# Designing an Antibody Against an ImmA/IrrE Family Metallo-endopeptidase, One Trial at a Time

The target is an ImmA/IrrE family metallo-endopeptidase from Xanthomonadaceae (the sequence may be one domain of it).

Target sequence: MDSYRRQQIEAKAQDMLNDAGVLALPINPMEIAKHLDIQVHAKPANSSGASGWLVRQGNDFAIIYATHIESPGFQNFSVAHELGHYCLDGHPEHIFKQSEQHASRGGFGSSDPIEREADYFASCLMMPKSLCKSIINKSGDGMAAVLSLAATCNTSLTAAALRYAEIGHLPTGFYNA

Starting antibody Fv, heavy-chain then light-chain variable domain, each numbered sequentially: VH: EVQLQQSGAELVKPGASVKLSCTASGFLIRDVDMHWVKQRPEKGLEWIGRINPKYGRLKYDPKFQDKATITADTSSNTAYLQLSSLTSEDTAVYYCAGIKNTNNQYWGQGTTLTVSS VL: DIQMTQSPASLSASVGETVTITCRASGNIYEFLAWYQQKQGKSPQLLVYNADELKDGVPSRFSGSGSGTQYSLKINSLQPEDFGSYYCQHFNILQSTFGGGTKLEIK

Modelled complex:
Amino acid sequence: MDSYRRQQIEAKAQDMLNDAGVLALPINPMEIAKHLDIQVHAKPANSSGASGWLVRQGNDFAIIYATHIESPGFQNFSVAHELGHYCLDGHPEHIFKQSEQHASRGGFGSSDPIEREADYFASCLMMPKSLCKSIINKSGDGMAAVLSLAATCNTSLTAAALRYAEIGHLPTGFYNA
Amino acid sequence: EVQLQQSGAELVKPGASVKLSCTASGFLIRDVDMHWVKQRPEKGLEWIGRINPKYGRLKYDPKFQDKATITADTSSNTAYLQLSSLTSEDTAVYYCAGIKNTNNQYWGQGTTLTVSS
Amino acid sequence: DIQMTQSPASLSASVGETVTITCRASGNIYEFLAWYQQKQGKSPQLLVYNADELKDGVPSRFSGSGSGTQYSLKINSLQPEDFGSYYCQHFNILQSTFGGGTKLEIK
Repeated sequence: MDSYRRQQIEAKAQDMLNDAGVLALPINPMEIAKHLDIQVHAKPANSSGASGWLVRQGNDFAIIYATHIESPGFQNFSVAHELGHYCLDGHPEHIFKQSEQHASRGGFGSSDPIEREADYFASCLMMPKSLCKSIINKSGDGMAAVLSLAATCNTSLTAAALRYAEIGHLPTGFYNA
Repeated sequence: EVQLQQSGAELVKPGASVKLSCTASGFLIRDVDMHWVKQRPEKGLEWIGRINPKYGRLKYDPKFQDKATITADTSSNTAYLQLSSLTSEDTAVYYCAGIKNTNNQYWGQGTTLTVSS
Repeated sequence: DIQMTQSPASLSASVGETVTITCRASGNIYEFLAWYQQKQGKSPQLLVYNADELKDGVPSRFSGSGSGTQYSLKINSLQPEDFGSYYCQHFNILQSTFGGGTKLEIK
């Protein structure tokens, strides 16, 4: 995914936060979904497999997240991932090609570009650069910063690690605020 | 004490309309989707449709699109099913259900509708 | 839309036997499948949700299984109270489709 596409996706995540009036950490993606009139449901005691689902019927949407992984941060990231599929251009056309329901697997590293875009959207939504700079600047070394980021943002440890690495490669203005 | 209480049995003539009610106690219908299900004698369960009472969003099975009208009144905590242009094929038990998620459901006791000339 | 094909439509069995009821979906339903028991004159009662999760209070002789398009309800060691009608349902919060039902009768 090139840097131009990354900027577009990050802008979409910021627009979603602004439209929902969300200005502080932690970001609650379930409340953002409710603001968009998207129902959010847990699938309790689920077997292994998918971490989230986006379901569409006409103009109605619902997000279901799996609870078999008992990490609230993982579950929050799964909901944010499905919000990416909801709002990113081209995603509904791709994921609903053969069905009105789409299953997503947790974690990063999918070979499908659409899934990588939704992961990046979720990372941007849960960990906005403007709100996360102080966490990274005050935490010292990388592992302490990653742990603090995951805890403060209430997201998965894997997502926090990847976001920390990405923020670390941005222009110095992000680190001085 | 969660329950859905449905209106009493109805006997109506062909061509008439009827409005069935389903009143919740112990929960607010604005917090669930309200569903309606038909069961004819010796037949299976047929989903009619649902309403999200908070936003008024509706969905019907295509077979019921021109037969059924689902409404809800959050102030009285009651969902309604109106059936129009009644025929003998509408003779059935009608259930309402309040659905929070896949494992948290409340069913009414059913209302028997008989359409007889 | 998803269609559910339930089989058999009717099944006769004796107390103590084990029976299996099946449902086939017209497309992948990702384990969004419920099983209901209905006694004559009563509303349907949820037995199994999410394909394999037993509703609280349901005896452990009931079990659900399946994935993709193929799902089953198994009833081990039938008891007299298990006779009645059984329905599968595809249900993913927004979409609902019932199978045709299975009448389980005492032999």

Everything said here about structure and binding was computed, not measured in a laboratory.

## Trial 1: light-chain Tyr30Gly/Asn50Ala

The first trial cut back two light-chain side chains, with Tyr30Gly in CDR-L1 and Asn50Ala in CDR-L2. It brought a large predicted loss, and the starting design remained the baseline. There, Tyr30 packed against the target's Trp53, Gln101 and Ala103, and its backbone hydrogen-bonded to Lys43, while Asn50 packed on Lys43. With both substitutions, the model no longer settled on a reliable placement. A likely reason is the loss of side-chain bulk, above all the aromatic ring, though the pair was not separated.

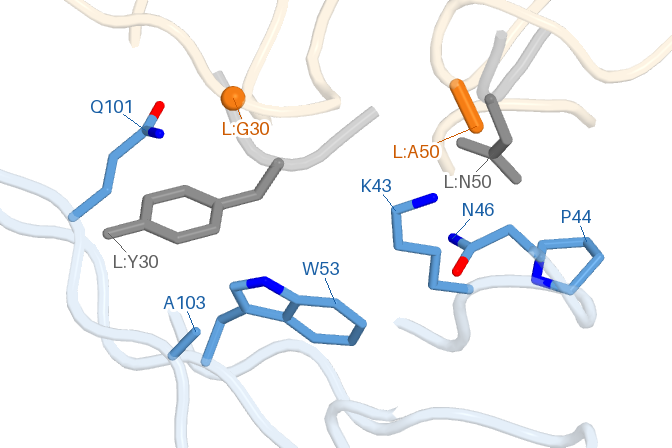
Light-chain Tyr30Gly and Asn50Ala, old side chains in gray and new ones in orange, with target residues including Lys43, Trp53 and Gln101 in blue. Only one of the repeated predictions is pictured each time, with dashes for its possible hydrogen bonds; the text counts only contacts that most of the models share.

## Trial 2: light-chain Phe32Met/Leu94Ser

Here Phe32Met in CDR-L1 was combined with Leu94Ser in CDR-L3. The prediction put the variant roughly level with the baseline, which was kept. Phe32 had packed on the target's Lys43, Trp53 and Ile64; Met32 packed on His41 and Ile64 instead. Leu94 had covered a largely nonpolar patch running from Val55 to Ala62, whereas Ser94 touched only Asp60, with a hydrogen bond. The antibody also sat differently on the target, so the result says little about either substitution in the original arrangement. The new polar contact may have made up for some of the lost packing.

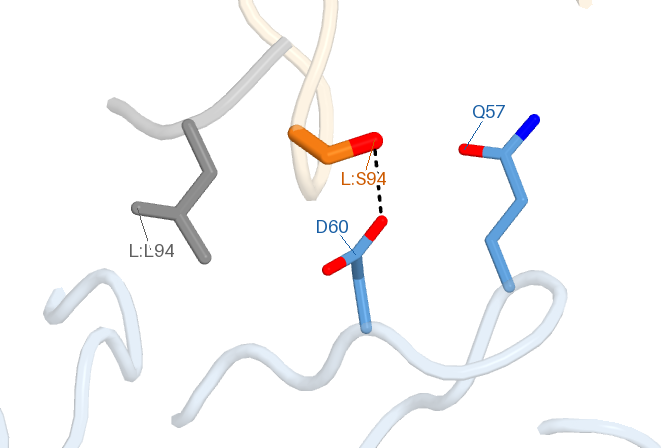
Light-chain Leu94Ser near target residues Gln57 and Asp60, with the old binder laid onto the new pose.

## Trial 3: light-chain Glu53Ser/Leu94Phe

This trial paired Glu53Ser in CDR-L2 with Leu94Phe in CDR-L3. The double variant fell far behind in the prediction, leaving the baseline unchanged. Glu53 had made only marginal contact with the target's Pro44 and Ala45, while Leu94 packed broadly on Val55, Arg56, Gln57, Asp60, Phe61 and Ala62. No trustworthy arrangement emerged for the variant, so there are no new contacts to compare. Phenylalanine is bulkier than leucine and may have fitted poorly in such a well-filled spot, but the serine could have contributed too.

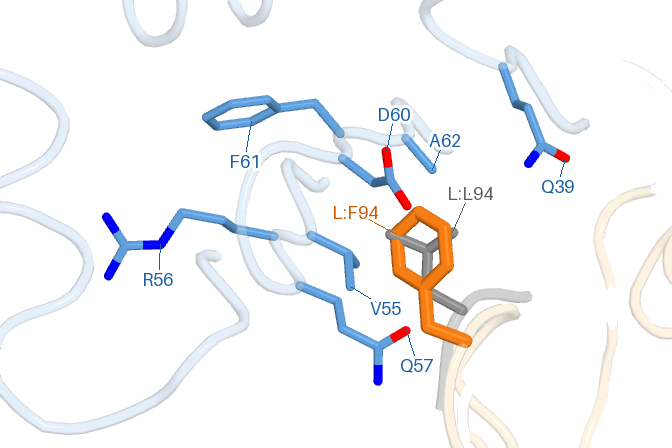
Light-chain Leu94Phe beside target residues including Val55, Gln57, Asp60 and Phe61.

## Trial 4: light-chain Tyr30Phe/Asn50Ile

The positions from the first trial came up again, now as Tyr30Phe and Asn50Ile. The pair was predicted to impair binding, and the baseline stood. Phe30 kept an aromatic ring but packed on the target's Val55 and Gln101, giving up Trp53, Ala103 and the backbone hydrogen bond to Lys43. Ile50 left Lys43 and only grazed Ala42. The whole antibody shifted: heavy-chain Arg50 swapped its salt bridge with Asp60 for one with Asp37 and lost its hydrogen bond to Gln57, and heavy-chain Lys59 no longer packed on Gln57. One plausible factor is that isoleucine, being nonpolar, is a poor neighbor for a charged lysine.

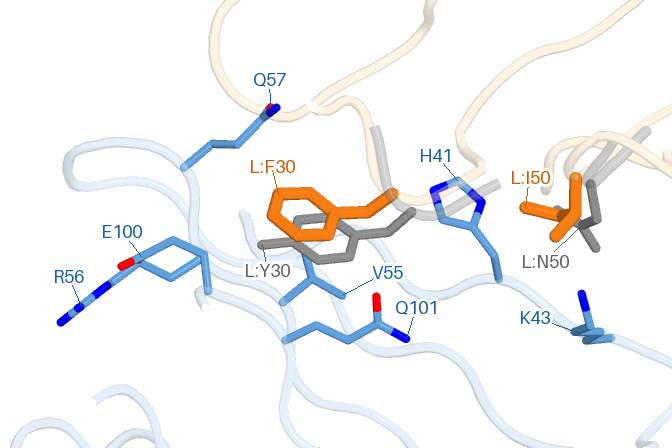
Light-chain Tyr30Phe and Asn50Ile near target residues including Lys43, Val55 and Gln101, with the old binder laid onto the new pose.

## Trial 5: heavy-chain Tyr55Phe/light-chain Glu53Leu

One substitution fell on each chain: Tyr55Phe in CDR-H2 and Glu53Leu in CDR-L2. Together they gave a predicted gain, and this double variant became the new baseline. At heavy-chain position 55 the contact hardly changed, since both tyrosine and phenylalanine packed on the target's Asp37. At light-chain position 53, the glutamate's marginal touch on Pro44 and Ala45 became real packing of Leu53 on Pro44. A nonpolar side chain probably suits proline better than a charged one does, although the trial did not test the two substitutions apart.

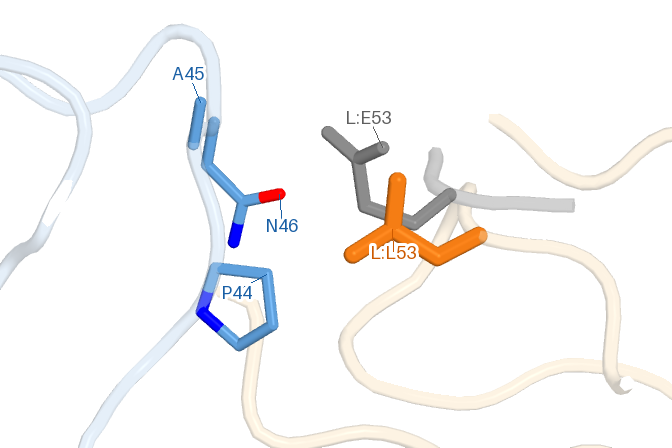
Light-chain Glu53Leu beside target residues Pro44, Ala45 and Asn46.

## Trial 6: heavy-chain Thr102Phe/light-chain Ala51Ser

Thr102Phe in CDR-H3 was tried with Ala51Ser in CDR-L2, on top of the trial 5 design. The combination came out ahead in the prediction and was carried forward as the baseline. Thr102 had made no lasting contact with the target; Phe102 packed on Ile64. Position 51 had no steady contact before or after. The backbone of light-chain Asn28 also gained a hydrogen bond to Gln101. The likeliest contributor is the new aromatic contact with nonpolar Ile64, but an indirect effect of Ser51 cannot be excluded.

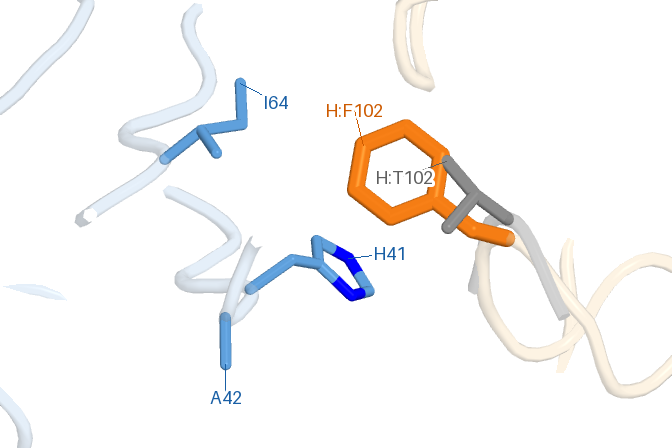
Heavy-chain Thr102Phe near target residues His41, Ala42 and Ile64.

## Trial 7: light-chain Asn50Tyr/Gln95Gly

Against the trial 6 design, this trial placed Asn50Tyr in CDR-L2 and Gln95Gly in CDR-L3. It produced a large predicted loss, so the baseline held. Locally, Tyr50 looked busier than asparagine: it packed on the target's Lys43 and Pro44, and its side chain hydrogen-bonded to the backbone of Ala42. Gly95, however, lost the light touches Gln95 had made around Arg56, Gln57, Glu100 and Gln101. Hydrogen bonds to the target also vanished from heavy-chain Arg50 and from light-chain Asn28 and His90. Perhaps the larger tyrosine, the flexible glycine or both disturbed these neighbors.

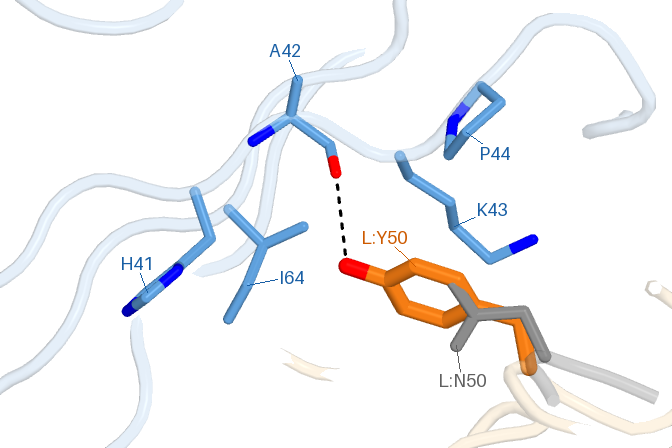
Light-chain Asn50Tyr near target residues including Ala42, Lys43 and Pro44.

## Trial 8: heavy-chain Arg50Tyr/Phe55Tyr

Two CDR-H2 positions changed together: Arg50Tyr, and Phe55Tyr, which restored the starting residue. The prediction showed no clear difference, and the baseline was retained. Arg50 had hydrogen-bonded to the target's Gln57 and formed a salt bridge with Asp60, while Tyr50 merely brushed Asp60. Tyr55 packed on Asp37, as Phe55 had. Elsewhere, heavy-chain Arg57 lost its salt bridge with Asp37, but light-chain Gln95 gained a hydrogen bond to Gln57. That new bond may have offset part of the lost charge pairing; the contacts do not fully explain the even result.

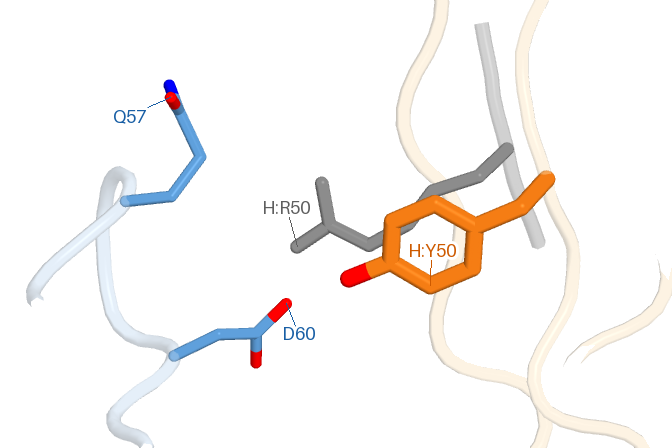
Heavy-chain Arg50Tyr beside target residues Gln57 and Asp60.

## Trial 9: heavy-chain Asn101Phe/light-chain Glu31Asp

This pair joined Asn101Phe in CDR-H3 to Glu31Asp in CDR-L1. It ended far behind in the prediction, and the baseline did not move. Heavy-chain position 101 only skimmed the target's His41 with either residue. Glu31 had formed a salt bridge with Lys43 and packed on Ser48; Asp31 was left with faint contacts to Lys43, Asn46 and Ser47. Hydrogen bonds from heavy-chain Asp33 to Gln39, heavy-chain Arg50 to Gln57 and the light-chain Asn28 backbone to Gln101 disappeared as well. Aspartate carries the same charge on a shorter side chain, which may be why the salt bridge was lost.

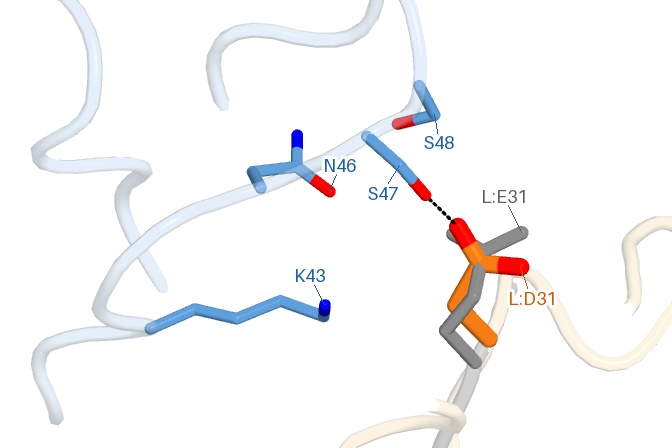
Light-chain Glu31Asp near target residues Lys43, Asn46, Ser47 and Ser48.

## Trial 10: light-chain Glu31Pro/Leu94Ser

Glu31Pro in CDR-L1 was tested with Leu94Ser in CDR-L3. A large predicted loss followed, and the baseline stayed in place. The substitutions removed the residue that paired with the target's Lys43 and the leucine that packed across Val55, Arg56, Gln57, Asp60, Phe61 and Ala62. The model offered no dependable placement for the variant. Losing a negative charge and a nonpolar side chain at once is a reasonable explanation, without showing which mattered more.

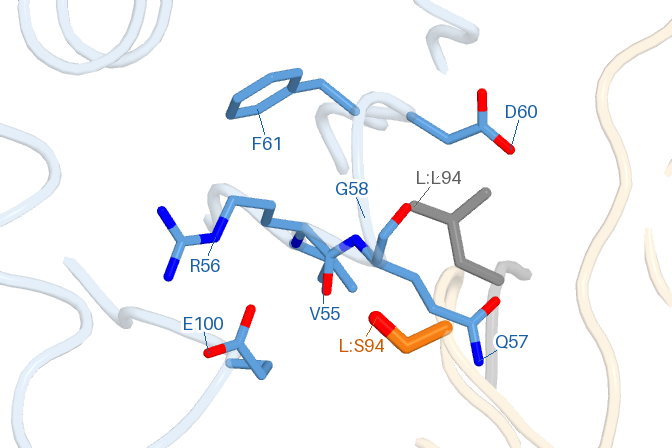
Light-chain Leu94Ser near target residues including Val55, Gln57, Asp60 and Phe61, with the variant laid onto the earlier design's pose.

## Trial 11: light-chain Glu31Arg/Leu94Trp

The same two positions now received Glu31Arg and Leu94Trp. This variant was predicted to bind much more weakly than the baseline, which was kept. Arginine reversed the charge facing the target's Lys43, and tryptophan put a much larger side chain where Leu94 had packed on the Val55 to Ala62 patch. Once more, no reliable arrangement was found. Repulsion between Arg31 and Lys43 could be part of the cause, but the tryptophan's share remains unknown.

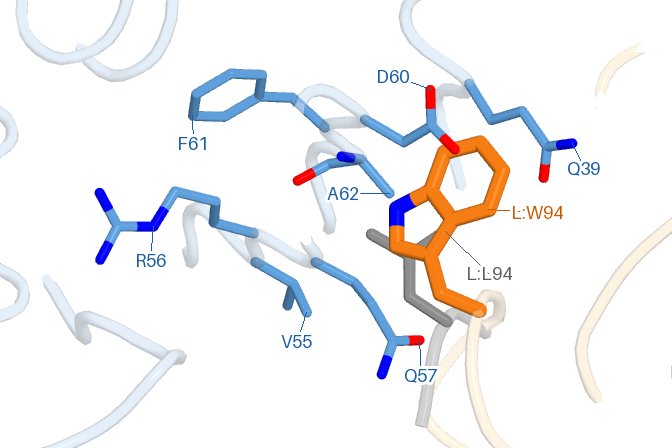
Light-chain Leu94Trp beside target residues including Val55, Gln57, Asp60 and Phe61.

## Trial 12: light-chain Asn92Ser/Leu94Phe

Both substitutions lay in CDR-L3: Asn92Ser and Leu94Phe. They gave a predicted loss, and the baseline was unchanged. Ser92 kept the hydrogen bond to the target's Gln101 but no longer packed on Val55. Phe94 matched leucine's packing and added a backbone hydrogen bond to Gln57. The costs appeared elsewhere: heavy-chain Arg57 lost its salt bridge with Asp37, although it newly packed on Asn59; the Asn28 backbone lost its hydrogen bond to Gln101; and light-chain Tyr30 stopped packing on Gln101. The bulkier Phe94 may have fitted only at its neighbors' expense.

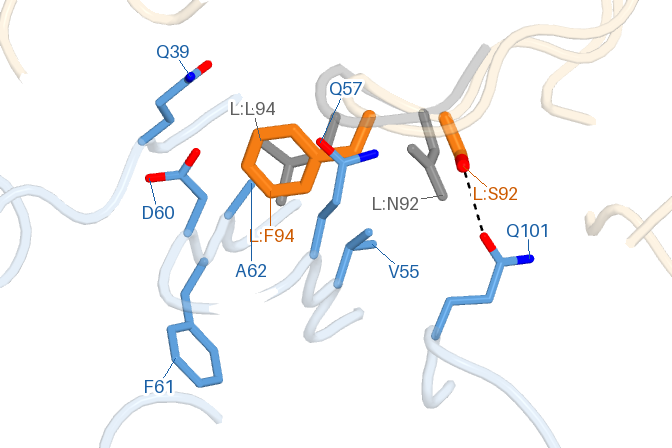
Light-chain Asn92Ser and Leu94Phe near target residues including Val55, Gln57, Asp60 and Gln101.

## Trial 13: light-chain Ile29Leu/Glu31Arg

In CDR-L1, Ile29Leu accompanied a second test of Glu31Arg. The pair came out behind in the prediction, leaving the baseline as it was. Position 29 made the same slight contact with the target's Gln101 in either form. At position 31, the salt bridge with Lys43 gave way to two positive charges close together. That repulsion is the most likely reason for the loss, given how little changed at position 29.

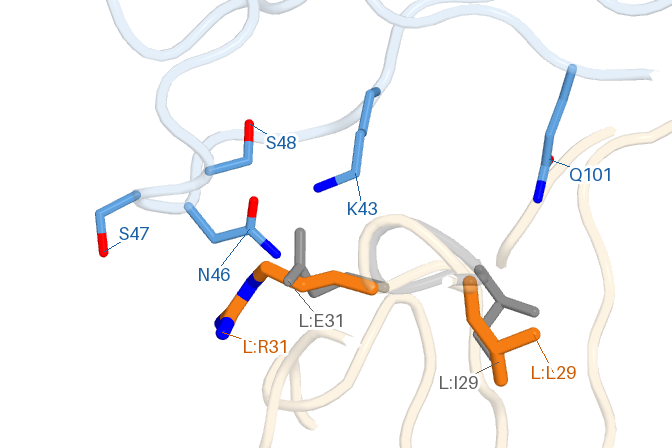
Light-chain Ile29Leu and Glu31Arg near target residues including Lys43, Ser48 and Gln101.

## Trial 14: heavy-chain Phe102Tyr/light-chain Asn50Glu

Phe102Tyr in CDR-H3 was combined with Asn50Glu in CDR-L2. The outcome was a large predicted loss, and the baseline remained. Glu50 looked favorable by itself, packing on the target's Lys43 and Pro44 and forming a salt bridge with Lys43. Tyr102, by contrast, only skimmed Ala42 and Ile64, where Phe102 had packed on Ile64. Tyrosine's added polarity may suit that nonpolar neighbor less well, yet the contacts do not account for so large a drop.

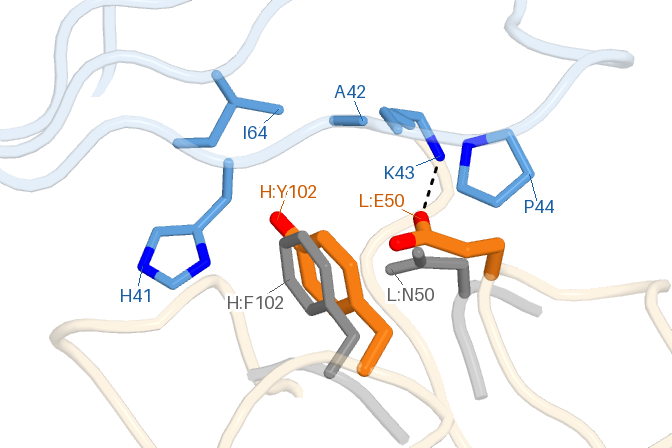
Heavy-chain Phe102Tyr and light-chain Asn50Glu near target residues including Ala42, Lys43, Pro44 and Ile64.

## Trial 15: heavy-chain Arg57His/light-chain Asp52His

This trial introduced a histidine on each chain, Arg57His in CDR-H2 and Asp52His in CDR-L2. It fell far behind in the prediction, so the baseline carried on. Arg57 had formed salt bridges with the target's Asp37 and Asp60. His57 packed on Asp37 and its side chain hydrogen-bonded to the backbone of His35, but both salt bridges were gone and the antibody sat differently. Light-chain position 52 had no steady contact in either form. Histidine is a less dependable positive charge than arginine, which probably matters beside two aspartates.

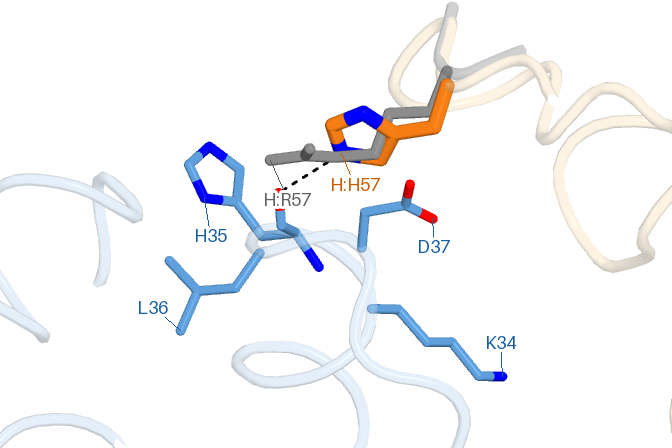
Heavy-chain Arg57His near target residues Lys34, His35, Leu36 and Asp37, with the old binder laid onto the new pose.

## Trial 16: light-chain Asn50His/Ile93Val

The last pair was Asn50His in CDR-L2 and Ile93Val in CDR-L3. Predicted binding was about equal to the baseline's, and the baseline was kept. His50 packed on the target's Lys43 and Pro44, with a backbone hydrogen bond to Asn46. Val93 reached Gln39, His41, Ala62 and Ile64, whereas Ile93 had packed on His41 alone. Light-chain Asn92 also began packing on Gln101, but the Asn28 backbone lost its hydrogen bond to that residue. Gains and losses may roughly have cancelled.

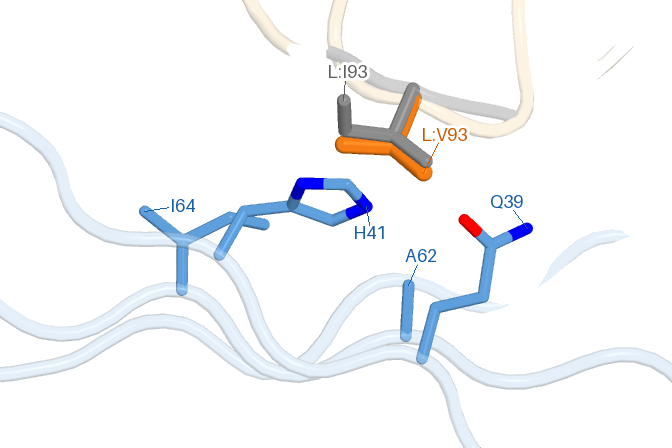
Light-chain Ile93Val beside target residues Gln39, His41, Ala62 and Ile64.

## The final design

The best design overall was the one from trial 6, carrying heavy-chain Tyr55Phe and Thr102Phe with light-chain Ala51Ser and Glu53Leu. Its predicted gain over the starting antibody was large.

Final antibody Fv, heavy-chain then light-chain variable domain: VH: EVQLQQSGAELVKPGASVKLSCTASGFLIRDVDMHWVKQRPEKGLEWIGRINPKFGRLKYDPKFQDKATITADTSSNTAYLQLSSLTSEDTAVYYCAGIKNFNNQYWGQGTTLTVSS VL: DIQMTQSPASLSASVGETVTITCRASGNIYEFLAWYQQKQGKSPQLLVYNSDLLKDGVPSRFSGSGSGTQYSLKINSLQPEDFGSYYCQHFNILQSTFGGGTKLEIK

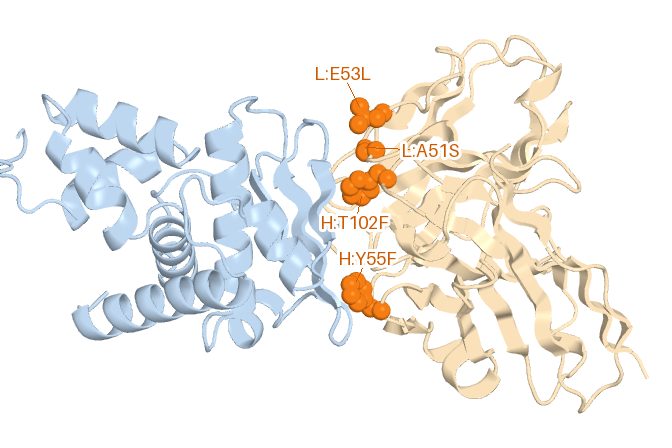
The whole final complex, with the target in pale blue, the binder in pale orange and the side chains that differ from the start as orange spheres.

## What this target wants from a binder

The predictions favor a negative charge facing the target's Lys43. Light-chain Glu31 filled that role, and aspartate, proline and arginine all fell behind there, though always alongside another substitution. Placement matters as well as charge: a glutamate at light-chain position 50 also paired with Lys43, yet its variant did poorly. Asparagine is the safe choice at position 50, with histidine a possible alternative.

Near Asp37 and Asp60, the predictions favor arginine at heavy-chain position 57 over histidine. Arginine at heavy-chain position 50 also pairs with Asp60, but seems more replaceable, since a variant with tyrosine there held level.

Nonpolar target surfaces call for well-sized nonpolar side chains. Leucine at light-chain position 94 covers the Val55 to Ala62 patch; phenylalanine and tryptophan variants lost ground, and serine held level only when the antibody sat differently. Phenylalanine at heavy-chain position 102 suits Ile64, and leucine at light-chain position 53 suits Pro44, although both arrived with partners that may have helped. Light-chain Tyr30 is best left alone, as both variants that changed it fell behind.

Heavy-chain Asp33 and light-chain His90 hydrogen-bond to Gln39 and Gln101 in the final model. Neither was varied, so keeping them is a cautious default rather than a tested rule. Overall, the predictions warn against positive charge near Lys43, oversized rings at light-chain position 94, and judging a substitution by its new contacts alone.